Interviewer: The target is a putative gamma-glutamylcyclotransferase from Deinococcus.

Target sequence: MTVPVAVPGIGPLTTVFVYGTLMPGERNAGVAARGGTFTAQPATLRGHRLLHLTPEAYPAVIPGIAQDFVLGHALTYTPADWHAALPFLDALEGTEETPPLYTREQVELDVEGGQLLPAWVYLYARADRLEQPGADAIASGDWREAPDRMRPRPSDR

Starting binder: SIPLAPGQPVDIVAKDEEALQALLARLLAELAEQGLELVELEREDIPGEDGPAYSTIRVTYREPPIQ

Every structure and effect discussed here is predicted, and none is measured.

What does Pro3Gln/Gln8Ile/Asp11Val do to the binder?

Designer: Predicted binding is essentially unchanged. With or without these substitutions, two in the opening loop and one in the first strand, the model cannot place the binder reliably. The starting design remains the parent.

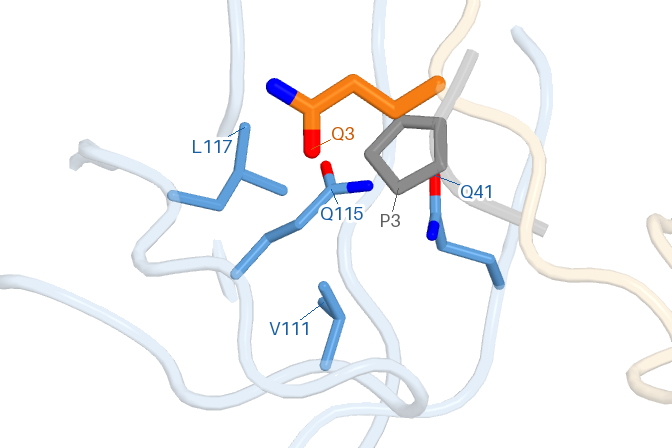
Pro3Gln near target Gln41 and Gln115, with the old side chain gray, the new one orange and target residues blue. Each close-up shows one of several predicted models, with close polar atoms joined by dashes; a bond that most other predictions lack is treated as absent in the text.

Interviewer: And Gln8Phe/Thr56Tyr?

Designer: Predicted binding is greatly improved, and this becomes the parent. A well-defined complex emerges, with Phe8 against target Glu112 and Tyr56, in the third strand, against target Pro24 and Gly25. Aromatic rings suit proline and exposed backbone, though either substitution could be responsible.

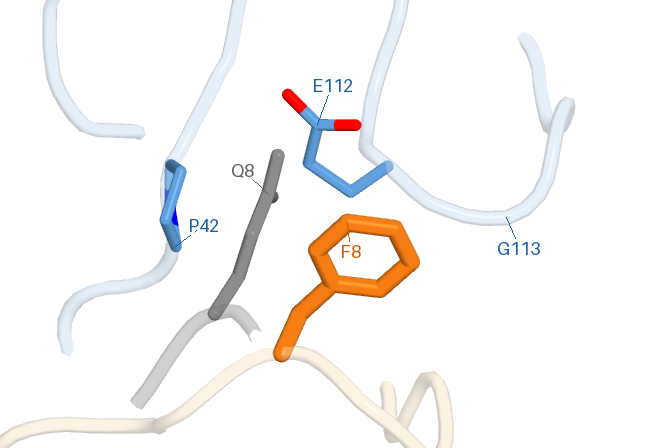
Gln8Phe with target Pro42, Glu112 and Gly113.

Interviewer: What about Pro3Phe/Tyr54Asp?

Designer: The predicted effect is strongly negative, and the binding mode becomes uncertain. In the parent, Pro3 touches target Gln41, while third-strand Tyr54 covers target Ala29 and Gly30 and hydrogen-bonds to the backbone of Gly25 and Glu26. A short, charged aspartate probably cannot do both jobs.

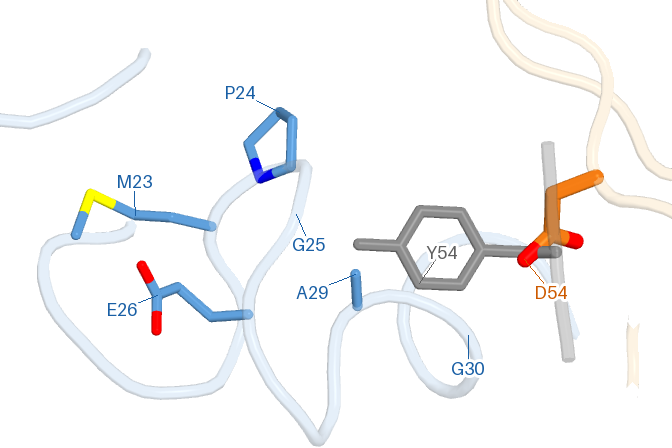
Tyr54Asp with target Gly25, Glu26, Ala29 and Gly30.

Interviewer: How does Pro6Ala/Pro9Glu/Asp11Ser fare?

Designer: It is more likely to bind, by the model, and all three are kept. In the first strand, Glu9 rests on target Pro42, which Pro9 only grazed, and Ser11 preserves the Pro24 contact and backbone hydrogen bond to target Ala40. Loop position 6 stays uninvolved. Binder Val10 gains target Thr39, while Ile2, Pro3 and Leu23 each lose a contact. The strand may sit better, but no single cause stands out.

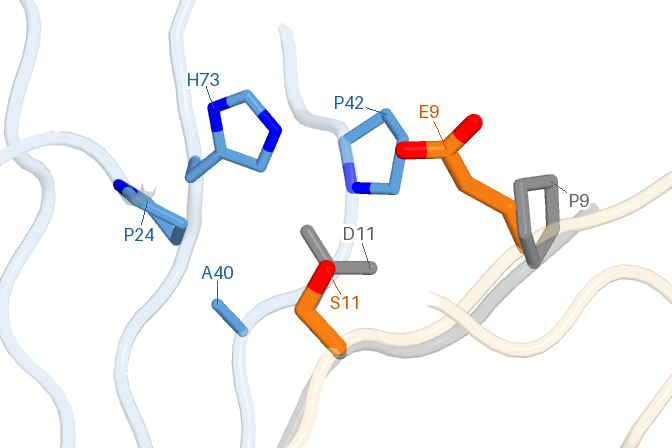
Asp11Ser and Pro9Glu with target Pro24, Ala40 and Pro42.

Interviewer: Pro3Tyr/Leu23Phe/Arg26Gln?

Designer: Predicted binding is about the same, so the parent stays. Tyr3 newly reaches target Pro8 and hydrogen-bonds to Gln115. In the binder's helix, Phe23 adds target Pro4 and Thr37 to leucine's Val3 contact, and Gln26 sits closer against target Thr2 and Val3. These extra contacts bring no net gain.

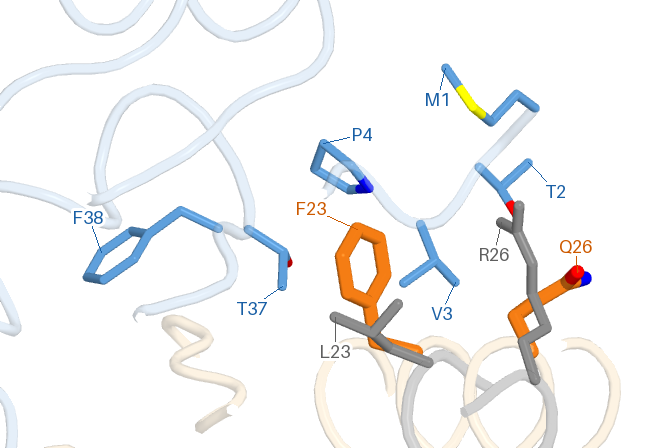
Leu23Phe and Arg26Gln with target Thr2, Val3, Pro4 and Thr37.

Interviewer: What happens with Ile2Met/Phe8Arg/Tyr54Val?

Designer: Predicted binding is sharply reduced, with no dependable placement. Ile2 had touched target Val5, and Phe8 only brushed Glu112. I suspect Val54 most, since it has neither tyrosine's reach nor its hydroxyl.

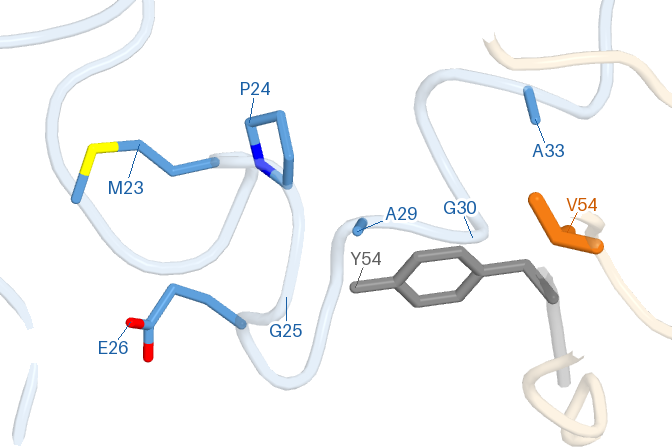
Tyr54Val with target Gly25, Glu26, Ala29 and Gly30.

Interviewer: And Leu4Trp/Val10Ala/Tyr61Ala?

Designer: The predicted effect is negative. Ala10 loses valine's contact with target Thr39 and only skims Ala40 and Gln41, although binder Lys15 gains a hydrogen bond to target Arg34's backbone. Positions 4 and 61 have no lasting target contact either way. The smaller side chain at 10 may be the cost, or removing third-strand Tyr61 may weaken the fold.

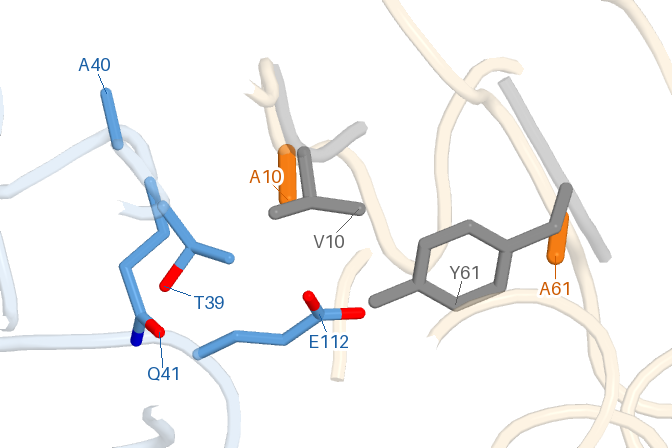
Val10Ala and Tyr61Ala with target Thr39, Ala40, Gln41 and Glu112.

Interviewer: What does Phe8Leu/Tyr54Ile give?

Designer: A design far less likely to bind, by the model, which no longer settles on a complex. Phe8's contact was marginal, so Ile54 is the likelier cause. Hydrophobic bulk alone cannot supply tyrosine's hydrogen bonds.

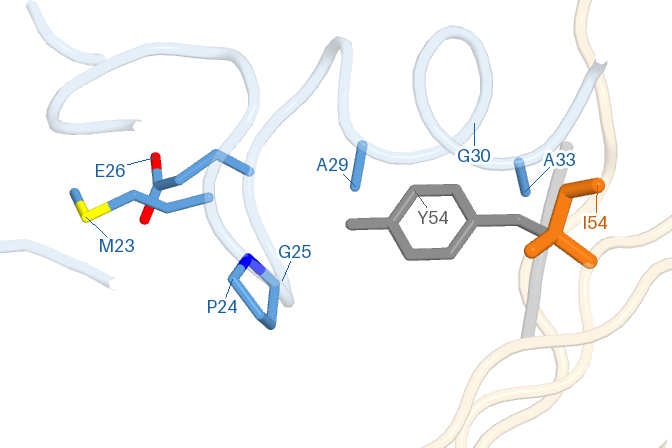
Tyr54Ile with target Gly25, Glu26, Ala29 and Gly30.

Interviewer: Pro3Phe/Gly7Ser?

Designer: Predicted binding is effectively unchanged, and the parent is retained. Neither loop position engages the target consistently, before or after. That tolerance suggests Tyr54Asp drove the earlier loss with Pro3Phe.

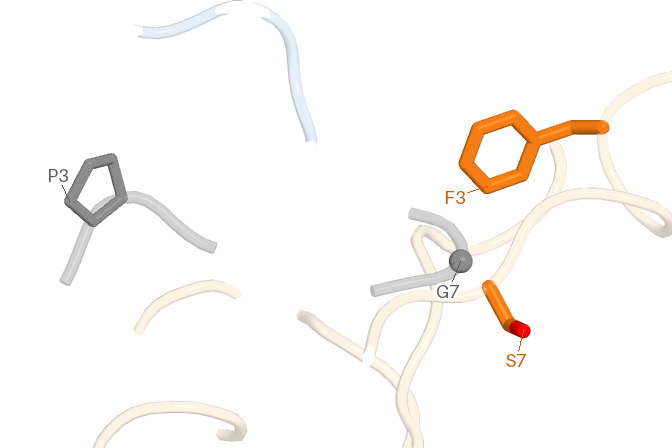
Pro3Phe and Gly7Ser, with the old binder laid onto the new pose and no target residue close enough to draw.

Interviewer: How about Lys15Met/Asp50His?

Designer: Predicted binding is improved, making this the parent. Both positions are in loops. Lys15 only brushed target Ala33, whereas Met15 lies against Ala33 and Arg34, perhaps helped by shedding a positive charge near arginine. His50 keeps aspartate's contact with target Arg27 and adds Pro152, a plausible partner for a ring. Their contributions cannot be separated.

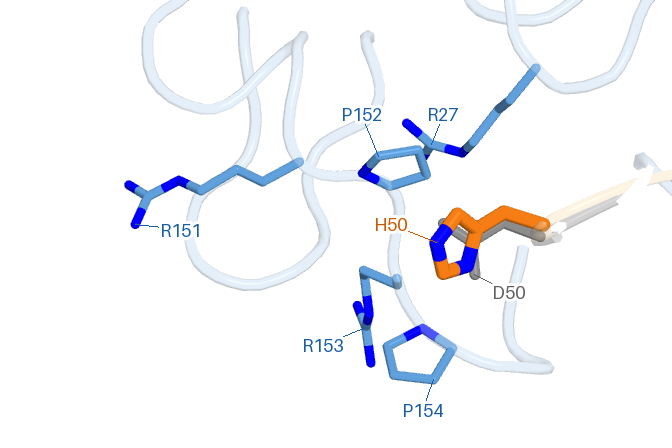
Asp50His with target Arg27 and Pro152.

Interviewer: And Val13Arg/Leu23Tyr/His50Tyr?

Designer: The predicted effect is heavily negative, leaving no trustworthy arrangement. First-strand Val13 had nestled against target Pro24 and Phe38, pairing its backbone with Phe38. That nonpolar spot seems ill-suited to arginine, but the contacts of Leu23 with target Met1 and Val3, and those of His50, are also at stake.

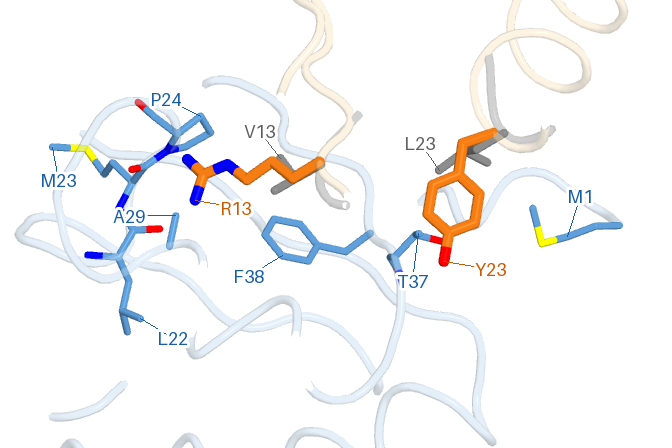
Val13Arg and Leu23Tyr laid onto the parent's pose, with target Met1, Pro24 and Phe38.

Interviewer: What about Val13Gln/Leu23Trp?

Designer: Predicted binding is greatly reduced, and again the placement is uncertain. Glutamine puts a polar group where valine met target Pro24 and Phe38. Tryptophan may also be too large at 23, although phenylalanine was tolerated earlier.

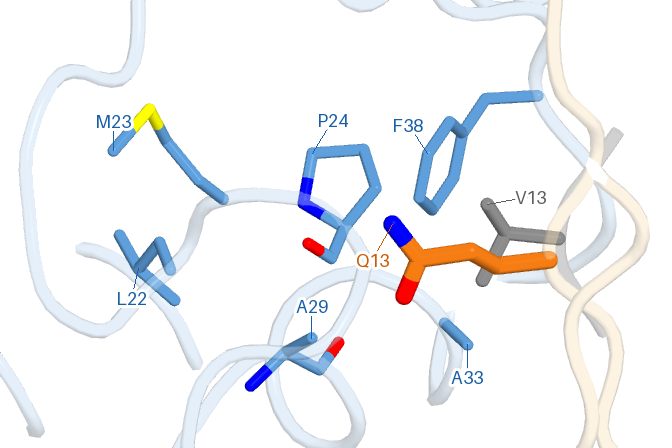
Val13Gln with target Pro24, Ala29 and Phe38.

Interviewer: Gly7Ser/Met15Lys/Ala53Glu?

Designer: That is much less likely to bind, by the model. Ser7 loses a faint contact with target Glu112, Lys15 still meets Ala33 and Arg34, and Glu53 newly touches Gly30. The binder shifts, separating its Val10, Val13 and Leu23 from target Thr39, Pro24 and Val3, respectively. Ser7 and Lys15 were tolerated before, so I suspect glutamate in the loop beside Tyr54.

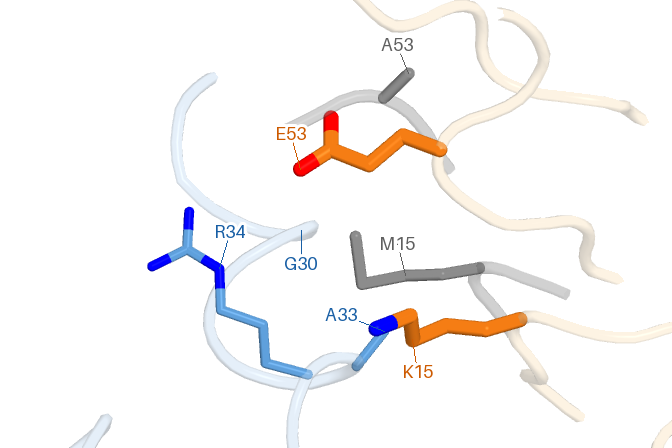
Met15Lys and Ala53Glu with target Gly30, Ala33 and Arg34.

Interviewer: How does Glu9Lys/Val13Leu do?

Designer: Predicted binding is markedly reduced. Lys9 skims target Gln41 and Pro42, as Glu9 does in this parent, and Leu13 keeps valine's contacts and backbone bond. Binder Leu23 loses target Val3, and Arg26 loses Met1. The contacts hardly explain so large a drop; charge reversal or leucine's shape could matter.

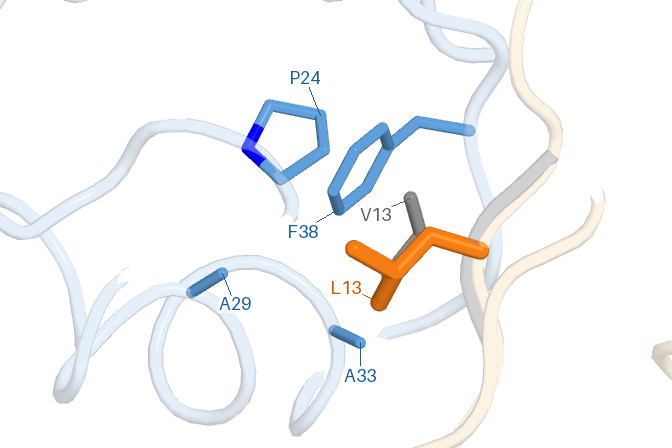
Val13Leu with target Pro24 and Phe38.

Interviewer: And Met15Thr/Tyr54Thr?

Designer: The predicted effect is strongly negative, with no clear binding mode. Both side chains shorten. Thr15 may miss target Ala33 and Arg34, and Thr54's hydroxyl probably cannot reach the backbone that tyrosine binds.

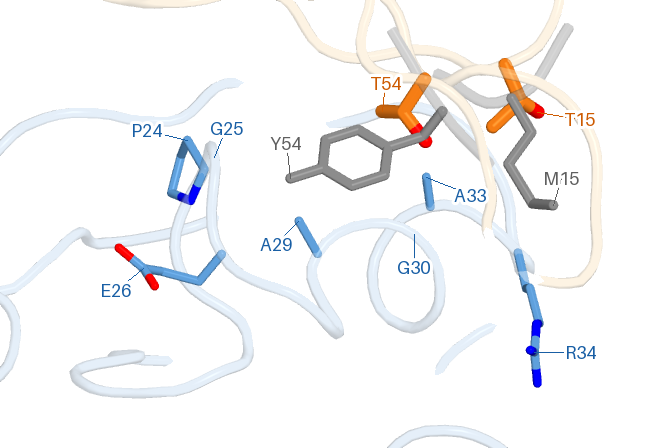
Tyr54Thr and Met15Thr with target Gly25, Glu26, Ala33 and Arg34.

Interviewer: What does Leu23His/Tyr54Phe do?

Designer: Predicted binding is steeply reduced. Phe54 still covers target Ala29 and Gly30 but loses the hydrogen bonds to Gly25 and Glu26. His23 leaves target Met1 and Val3 for Thr37, Phe38 and Thr39, hydrogen-bonding to Thr37. As the binder shifts, Val13 trades target Pro24 for a hydrogen bond to Thr37, and the helix loses further contacts. Tyrosine's hydroxyl looks important, though His23 may share the blame.

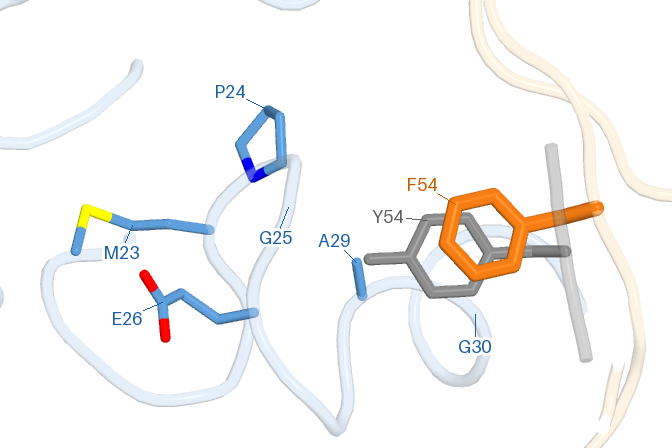
Tyr54Phe with target Gly25, Glu26, Ala29 and Gly30.

Interviewer: Ala19Ser/Leu23Met/Tyr54His?

Designer: It is far less likely to bind, by the model. Helix position 19 grazes target Thr37 either way, while Met23 moves from target Met1 and Val3 to Thr37 and Thr39. His54 keeps the Ala29 and Gly30 contacts but hydrogen-bonds to Gly30's backbone instead of Gly25 and Glu26, apparently a poor replacement.

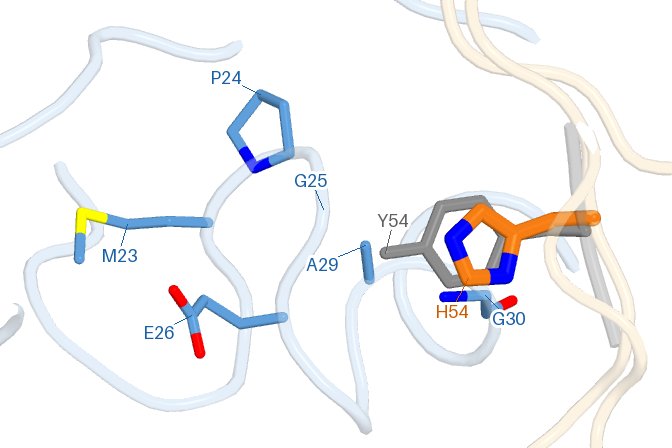
Tyr54His with target Gly25, Glu26, Ala29 and Gly30.

Interviewer: Which design is best overall?

Designer: The one carrying Pro6Ala/Gln8Phe/Pro9Glu/Asp11Ser/Lys15Met/Asp50His/Thr56Tyr. Its predicted binding is greatly improved over the start, and the model is confident of its interface.

Final binder: SIPLAAGFEVSIVAMDEEALQALLARLLAELAEQGLELVELEREDIPGEHGPAYSYIRVTYREPPIQ

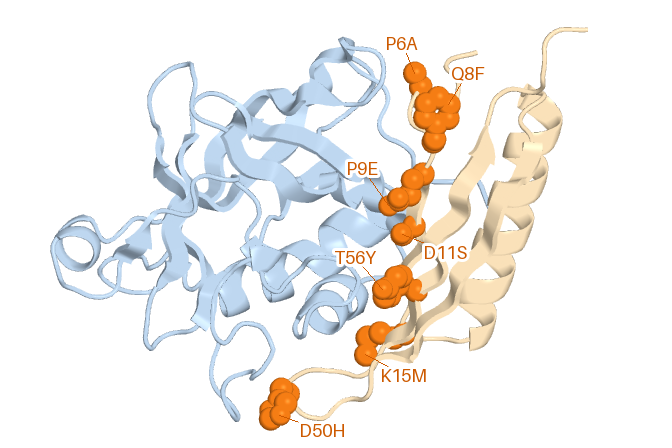
The whole final complex, with the target pale blue, the binder pale orange and side chains that differ from the start as orange spheres.

Interviewer: What does this target want from a binder?

Designer: The predictions favor a strand paired with the backbone of target Phe38 and Ala40 through binder positions 13 and 11, with compact valines at 13 and 10 against Pro24, Phe38 and Thr39. They favor tyrosine at 54, its ring on target Ala29 and Gly30 and its hydroxyl toward the Gly25 and Glu26 backbone, and another at 56 over Pro24 and Gly25.

Around these, they favor Met15 against target Ala33 and Arg34, His50 against Arg27 and Pro152, and leucine or phenylalanine at 23 against the target's N-terminus. They disfavor replacing Tyr54, larger or polar residues at 13, and probably glutamate at 53. Each preference is inferred from substitutions made in combination.